User: How can a nanobody grip a site that mixes greasy side chains, positive charges and exposed backbone groups, whose hydrogen bonds to water must be replaced if they are buried? The target is a ricin B lectin domain-containing protein from Pseudomonadota.

Target sequence: MKNLTAVICLTLAVILGNVGHSHALQKRVVEIYLTNQLDDERGFCVDIKGHKTRAKIDRGLQAHTCYSYQGSISVDQGFDATELTKNKFFLPAFDVCMEAASSNGPTNLRLSPCRDEKLQGFEFQKAGTITPTRNRGLCLTVAGGNSRKGGGGSPVHLMRNLSLQPCGDSLSHLQRWATRDAN

Starting nanobody: QVQLQESGGGLVQAGGSLRLSCAASGNIDDIYAMGWYRQAPGKEREFVASIVFNIGPFYADSVKGRFTISRDNAKNTVYLQMNSLKPEDTAVYYCAVALSSRVDGPKDWDYWGQGTQVTVSS

In silico complex, binder last:
Amino acid sequence: MKNLTAVICLTLAVILGNVGHSHALQKRVVEIYLTNQLDDERGFCVDIKGHKTRAKIDRGLQAHTCYSYQGSISVDQGFDATELTKNKFFLPAFDVCMEAASSNGPTNLRLSPCRDEKLQGFEFQKAGTITPTRNRGLCLTVAGGNSRKGGGGSPVHLMRNLSLQPCGDSLSHLQRWATRDAN
Amino acid sequence: QVQLQESGGGLVQAGGSLRLSCAASGNIDDIYAMGWYRQAPGKEREFVASIVFNIGPFYADSVKGRFTISRDNAKNTVYLQMNSLKPEDTAVYYCAVALSSRVDGPKDWDYWGQGTQVTVSS
Repeated sequence: MKNLTAVICLTLAVILGNVGHSHALQKRVVEIYLTNQLDDERGFCVDIKGHKTRAKIDRGLQAHTCYSYQGSISVDQGFDATELTKNKFFLPAFDVCMEAASSNGPTNLRLSPCRDEKLQGFEFQKAGTITPTRNRGLCLTVAGGNSRKGGGGSPVHLMRNLSLQPCGDSLSHLQRWATRDAN
Repeated sequence: QVQLQESGGGLVQAGGSLRLSCAASGNIDDIYAMGWYRQAPGKEREFVASIVFNIGPFYADSVKGRFTISRDNAKNTVYLQMNSLKPEDTAVYYCAVALSSRVDGPKDWDYWGQGTQVTVSS
């Protein structure tokens, strides 16, 4: 190796460029997971139906085994952490917000463009429940019973219906949520 | 009623560090968020950092990478570790507490401390 200057320049550029660039440019994104793992060690996350790179936003939301075990949050499970403090459940990769289908319940969830819409308001309660601002008696709820198997994964991914149901202590294992980053 | 007591302010040279503390007392069971704001003379009060229950920490862009917020839930105390301090960090630092899940701006904070002075000399 006859040219120490070239080696030094390459090494310094790679180290400095990678560290500063990656951390300064990204929004904080979190997955929203059920604190009870249920029947899978990966646990269940709020998830857009369909496959990762193509939004199936017209199919809505589900509970799906979390992807964070792979070291990163999947785009269809990634919520903007800042918008949660504004009562908005925003998925930046798809430019949509979680929306209640009705203020009365039980009711379904849908995905719509984010706007000043009261049906898009949800409170992440200190107890871990997620409730519509229009009706705090409803809680984001994973369906009880058996999980459905998805089309892929190793082990195969599991899915459950997700809806707004009456809050209840007997349902706490299906209605308590938390957030985490990829790390 | 919630009472807030800040401590740890003072005078420090640029490049130095300080650790602020804010202890909450009174009716503390409903605290949803704890945070820090600061106000320099002639300026509006600005957000510095917060811890929001179930969602985690948030930082103003001007302090990211230099300041770290943490919470001791057993003591209902929030800490602000301030490293690599600059003269522009000079301000009165206010602790704040929110009881509501919405924490979007200064009006969403329910209780405020009296403030602690931080002065960073060049």

Model: It has to match both shape and polarity. The starting design sets its three CDR loops against the target's helix at Ala81 to Lys86, the stretch around Phe124 and Lys126, and nearby Arg28 and Thr179. Numbering is sequential along each chain and follows no antibody scheme. All structures and binding effects here are computed predictions, not measurements.

User: The first mutant is Y32M, in the binder's CDR1. Tyr32 lies against target Phe124 and Lys126 and hydrogen-bonds to the Phe124 backbone. What happens?

Model: The replacement is predicted to improve binding, so this becomes the parent sequence, the best design so far and the basis for the next mutant. Met32 rests on target Gln125 and Lys126. Binder Ile55 gains contact with Phe124, binder Ser101 bonds to its backbone, and binder Arg102 reaches target Asn87. A flexible side chain may let the neighboring loops settle closer.

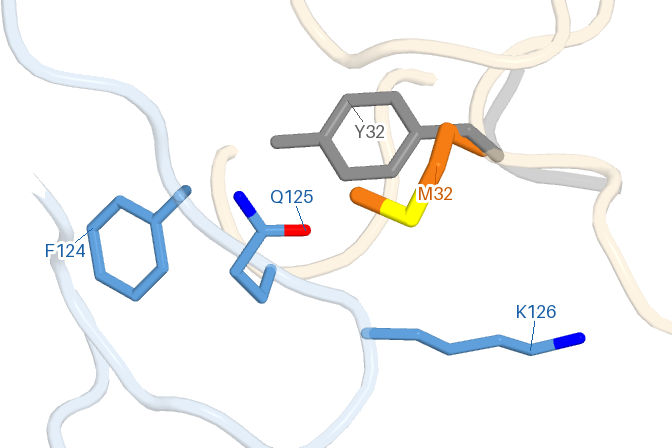
Y32M, with the old side chain in gray, the new one in orange, and target Phe124, Gln125 and Lys126 in blue. These views use one predicted model apiece and draw its polar contacts as dashes; some don't hold up in repeat predictions, and the text doesn't count them.

User: What about I55F with S101L? Ile55 in CDR2 sits against target Leu84, Thr85 and Phe124, with its backbone bonded to Arg28. Ser101 in CDR3 hydrogen-bonds to target Glu123 and Phe124.

Model: Predicted binding is far weaker, and the parent sequence stays. No reliable bound structure emerges, so the new contacts are unknown. Crowding near Phe124 is plausible, but neither replacement can be singled out.

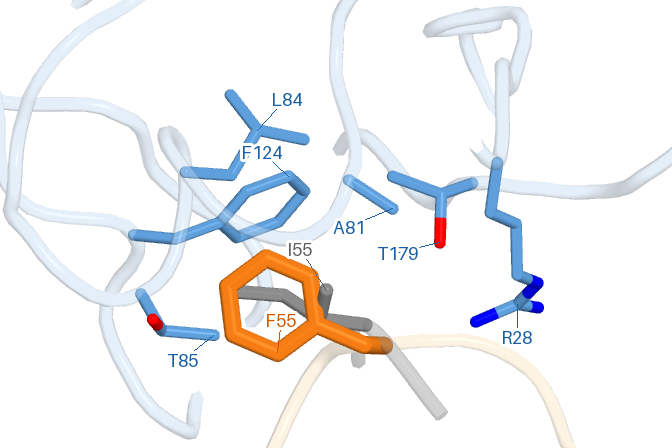
I55F, with target residues including Leu84, Thr85 and Phe124.

User: And N54H? The binder's Asn54 touches target Phe124 and hydrogen-bonds to Thr179 and the backbone of Gln125 and Lys126.

Model: Computed binding goes up, and His54 is carried forward. It keeps those contacts, reaches target Gly128 with both packing and a hydrogen bond, and pairs backbone to backbone with Thr179. The ring probably fills this polar recess better, outweighing a lost contact between binder Val52 and target Thr85.

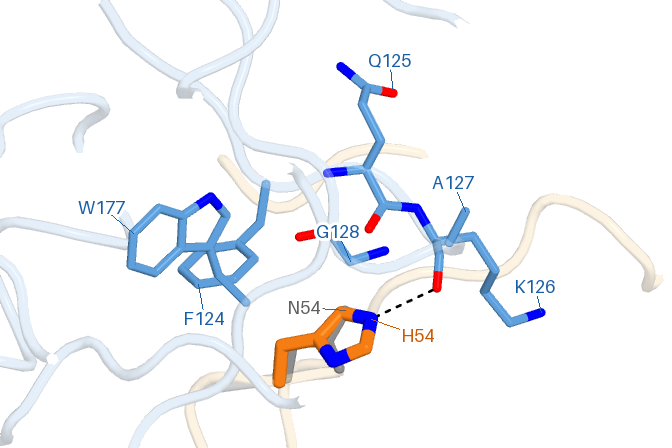
N54H beside target Phe124 through Gly128 and Trp177.

User: What does I55S do to the isoleucine lying on target Leu84, Thr85 and Phe124?

Model: It is predicted to impair binding greatly, so Ile55 stays. The mutant cannot be placed on the target with any certainty. The likely cause is that small, polar serine cannot cover this largely hydrophobic patch.

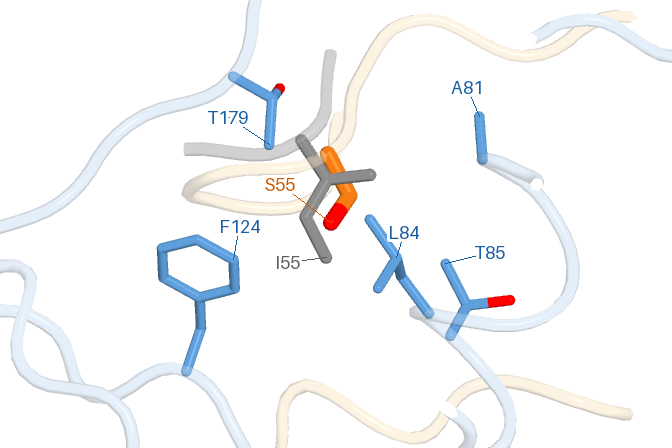
I55S laid onto the parent sequence's pose, near target Leu84, Thr85 and Phe124.

User: Asp104 in CDR3 leans on target Lys86 and forms a salt bridge with it. How does D104G fare?

Model: Predicted binding is about the same, and the replacement is not kept. The binder shifts, Gly104 bonds backbone to backbone with target Thr85, and framework Arg71 is no longer near the like charge of target Lys126. These changes may offset the lost salt bridge, or the bridge may be worth little.

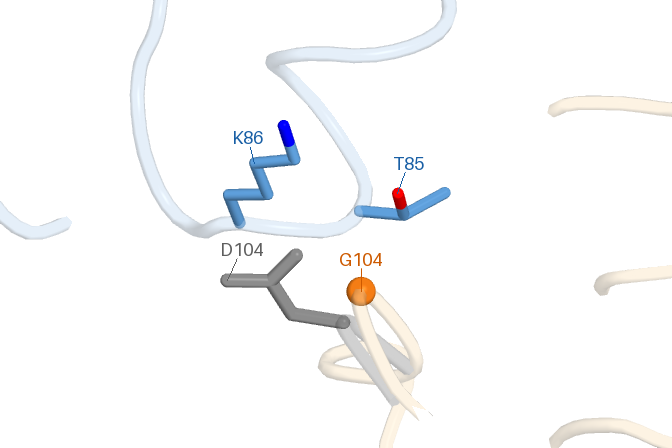
D104G with target Thr85 and Lys86.

User: And S101F, at the serine that hydrogen-bonds to the target's Phe124 backbone?

Model: It is computed to be strongly unfavorable, so Ser101 remains. The ring contacts target Leu84, Thr85, Glu123 and Phe124, but the hydrogen bond is gone. Despite some gains elsewhere, binder Ile31, Met32 and Ile55 lose contacts with target Lys126, Phe124 and Thr85, respectively. Bulk here seems to disturb the surrounding fit.

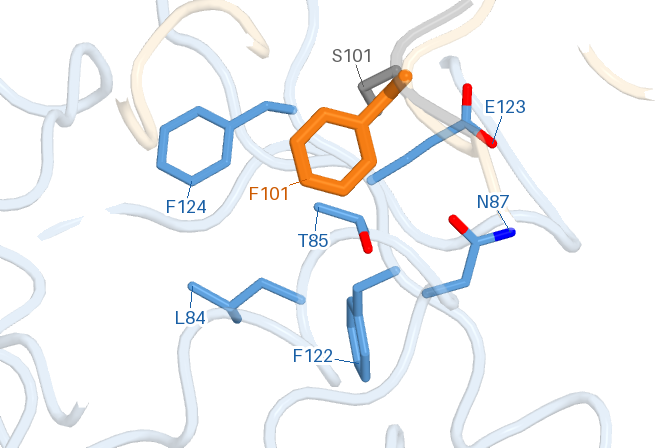
S101F among target residues including Leu84, Thr85, Glu123 and Phe124.

User: The next mutant combines P57T and V103T. Pro57 bonds through its backbone to target Arg28, while Val103 touches target Thr85 and pairs with its backbone. What is the result?

Model: Predicted binding is stronger, and both enter the parent sequence. The threonines keep those backbone bonds. However, positions 55 and 103 stop packing against Thr85, Ile55 loses its bond to Arg28, and Asp104 loses its salt bridge. The contacts do not explain the gain, and neither replacement can take sole credit.

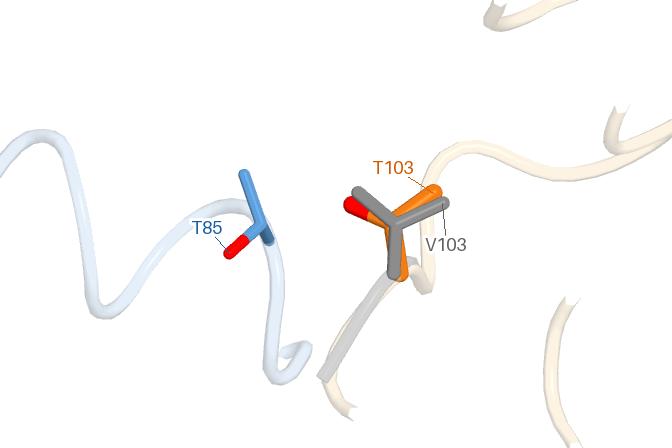
V103T next to target Thr85.

User: How about I55Y with F58H? Ile55 now touches target Leu84 and Phe124, with its backbone bonded to Thr179, and Phe58 covers Ala81, Thr82 and Thr85 on the target helix.

Model: Computed binding goes down sharply, and both are dropped. Tyr55 lies on the hydrophobic patch and bonds to the Phe124 backbone, while binder Ser101 loses its own bond there and His54 loses its backbone pairing with Thr179. His58 touches only Thr85. Tyrosine may displace its neighbors, histidine may cover the helix poorly, or both.

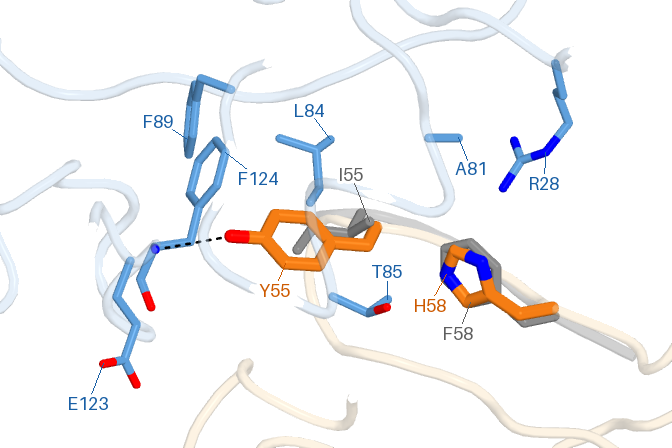
I55Y and F58H, with target residues including Ala81, Leu84, Thr85 and Phe124.

User: Gly105 in CDR3 has no lasting contact with the target. What does G105R do?

Model: Computed binding is essentially unchanged, and glycine stays. Arginine finds no steady partner either, probably because this position lies outside the interface.

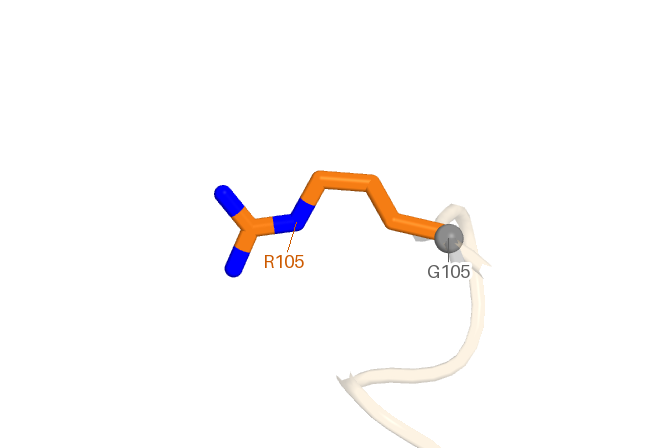
G105R, with no target residue close enough to be drawn.

User: What of F58N with D104F? Phe58 rests on target Ala81, Thr82 and Thr85, and Asp104 on Lys86.

Model: The pair is predicted to impair binding and is not kept. Asn58 only grazes Thr82 and Thr85, while Phe104 still meets Lys86. Lost nonpolar cover on the helix is a likely cause, though the two effects are not separated.

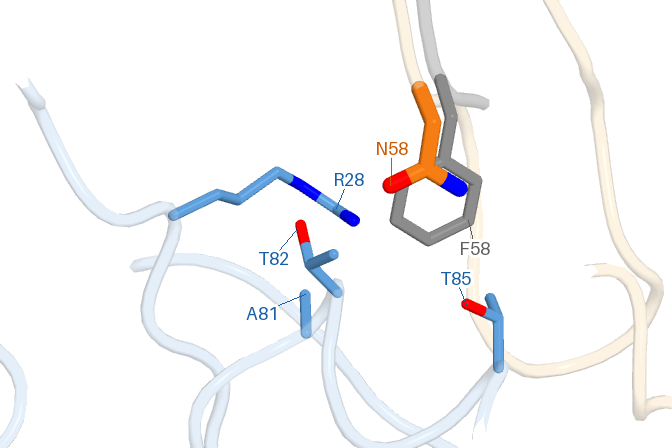
F58N with target Arg28, Ala81, Thr82 and Thr85.

User: And F53V with F58L? Phe53 lies against target Lys126, and Phe58 against that same helix face.

Model: This mutant is computed to be favorable and becomes the parent sequence. Val53 hardly reaches Lys126, and Leu58 holds Thr82 and Thr85. Binder Ile55 regains its contact with Thr85 and switches its backbone bond from target Thr179 to Arg28. Smaller nonpolar side chains may seat CDR2 better, but the credit belongs to the pair.

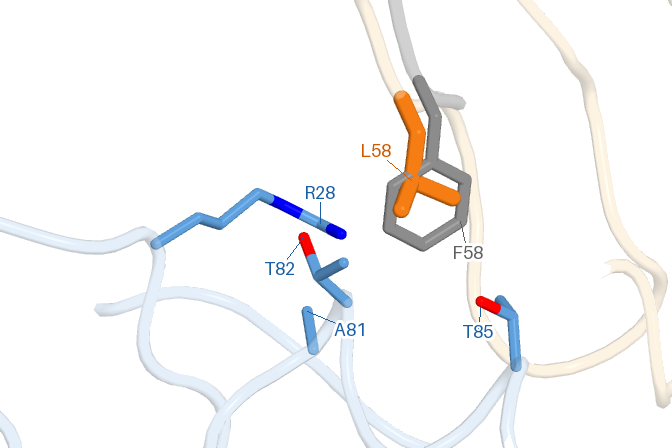
F58L with target Arg28, Ala81, Thr82 and Thr85.

User: In CDR3, Ser100 just brushes target Glu123, while Arg102 touches Asn87 and bonds to the Lys86 backbone. What follows from S100N with R102K?

Model: Predicted binding holds about level, so the parent sequence stands. Asn100 makes fuller contact with Glu123, and Lys102 keeps Asn87 but lacks the hydrogen bond. Small gains and losses may cancel.

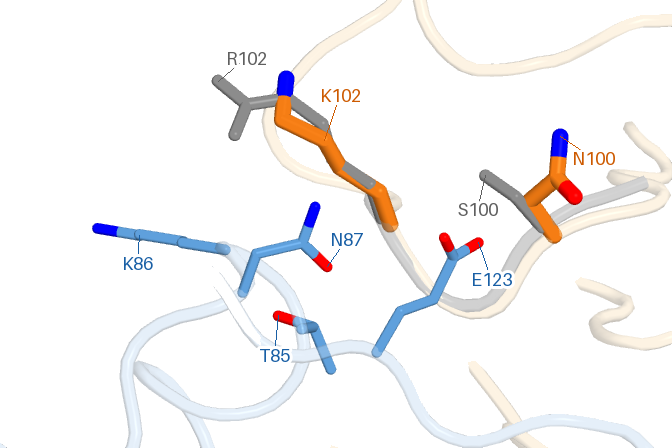
R102K and S100N with target Thr85, Lys86, Asn87 and Glu123.

User: How does L58V with S101N compare? Leu58 touches target Thr82 and Thr85, and Ser101 bonds to the Phe124 backbone.

Model: Predicted binding is weaker, and neither is adopted. Val58 reaches only Thr82. Asn101 presses on target Glu123 and Phe124 without the hydrogen bond, and binder Met32 loses contact with Phe124. Valine may be too short, asparagine too large, or both.

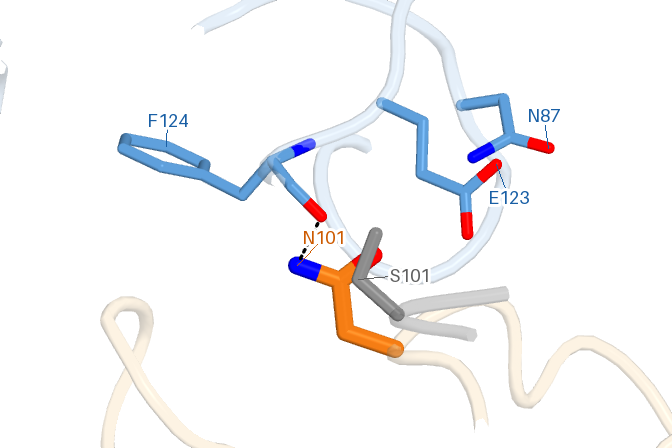
S101N with target Asn87, Glu123 and Phe124.

User: The binder's Thr57 now only skims target Arg28. What about T57F?

Model: It is computed to be neutral, and threonine stays. Phe57 bonds to Arg28 through its backbone, which suggests that the ring has little to do.

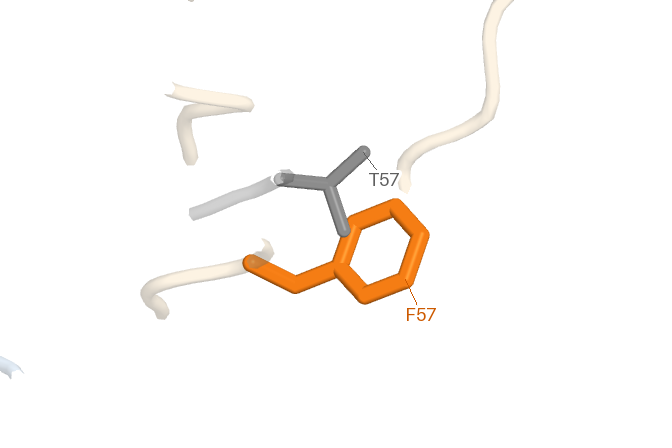
T57F, with no target residue near enough to be drawn.

User: And I55T with L58F? Ile55 contacts target Leu84, Thr85 and Phe124 and bonds to Arg28, while Leu58 contacts Thr82 and Thr85.

Model: Computed binding goes down, leaving the parent sequence in place. Phe58 covers Ala81, Thr82 and Thr85 as it does in earlier designs, but Thr55 retains only Leu84. Poorer coverage of the hydrophobic patch is a plausible reason, although reversing F58L may also cost something.

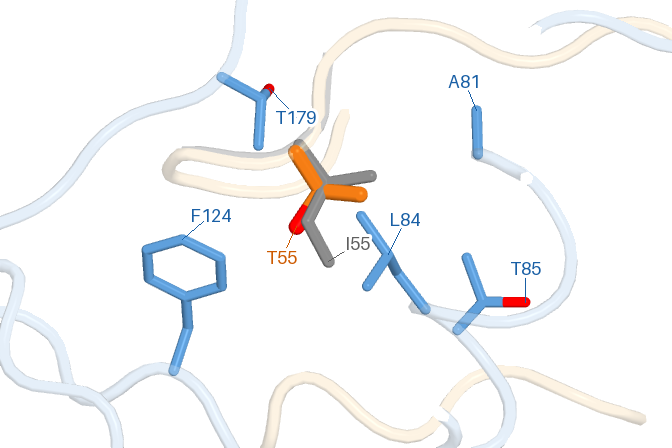
I55T with target Ala81, Leu84, Thr85, Phe124 and Thr179.

User: What about T57E with R102K? Thr57 is at the edge of contact with target Arg28, and Arg102 meets Asn87 and the Lys86 backbone.

Model: Predicted binding scarcely moves, and the pair is not kept. Glu57 makes a backbone bond to Arg28 but no salt bridge, and Lys102 touches only Asn87. An opposite charge nearby does not guarantee an ion pair.

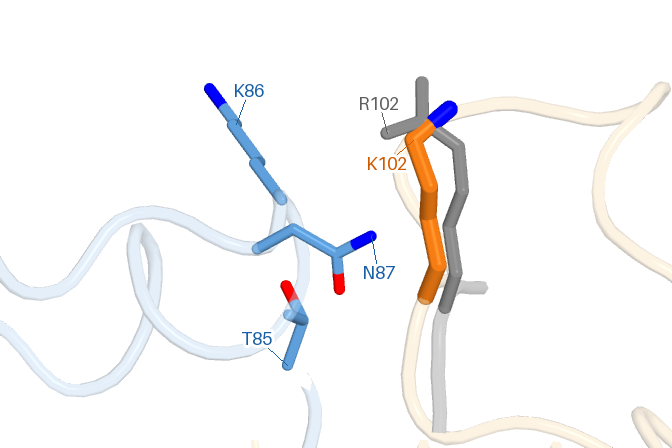
R102K with target Thr85, Lys86 and Asn87.

User: His54 nestles against target Phe124, Lys126 and Gly128 and hydrogen-bonds to Gln125, Lys126, Gly128 and Thr179. What does H54W do?

Model: Computed binding stays about the same, so histidine remains. Tryptophan adds contact with target Ala127 and Ala178 and keeps the hydrogen bonds except the one to Gly128. The recess seems to accept either ring, with extra packing perhaps balancing the lost bond.

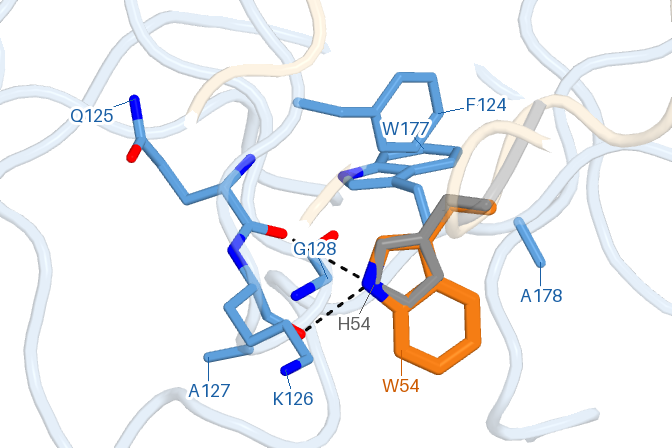
H54W beside target Phe124 through Gly128, Trp177 and Ala178.

User: Which design is best overall?

Model: It is the one carrying Y32M, F53V, N54H, P57T, F58L and V103T. Its predicted binding is far stronger than the starting design's, and its interface is modelled with confidence.

Final sequence: QVQLQESGGGLVQAGGSLRLSCAASGNIDDIMAMGWYRQAPGKEREFVASIVVHIGTLYADSVKGRFTISRDNAKNTVYLQMNSLKPEDTAVYYCAVALSSRTDGPKDWDYWGQGTQVTVSS

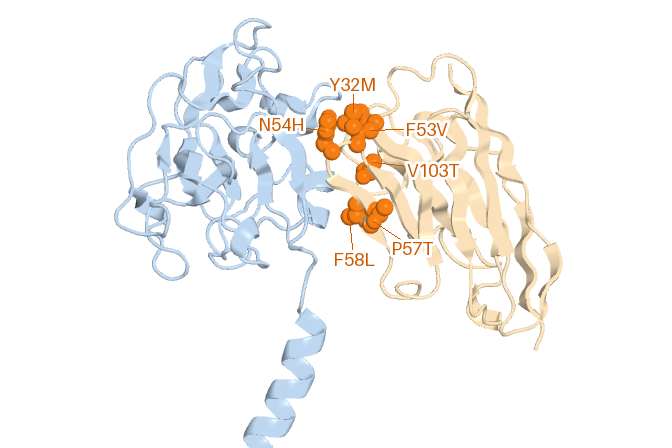
The final complex, with the target in pale blue, the binder in pale orange, and side chains that differ from the start as orange spheres.

User: So what does this target want from a binder?

Model: The predictions favor hydrogen bonds to the target's backbone around a closely fitted hydrophobic center. In CDR2, that means a hydrogen-bonding ring at 54, histidine or tryptophan, between the target's Gln125 to Gly128 stretch and Thr179. It also means isoleucine at 55 over target Leu84, Thr85 and Phe124, and a nonpolar side chain at 58 long enough to span Thr82 and Thr85, with leucine doing best alongside Val53. From the other loops, the predictions favor flexible methionine at 32, small serine at 101 bonded to the Phe124 backbone, and backbone pairing between position 103 and Thr85.

Charge changes at binder positions 57, 104 and 105 make little computed difference. The clearest things to avoid are a small polar residue at 55 and a bulky one at 101. Aromatic rings at 55 and short or polar side chains at 58 also look unfavorable, though that evidence comes only from paired replacements.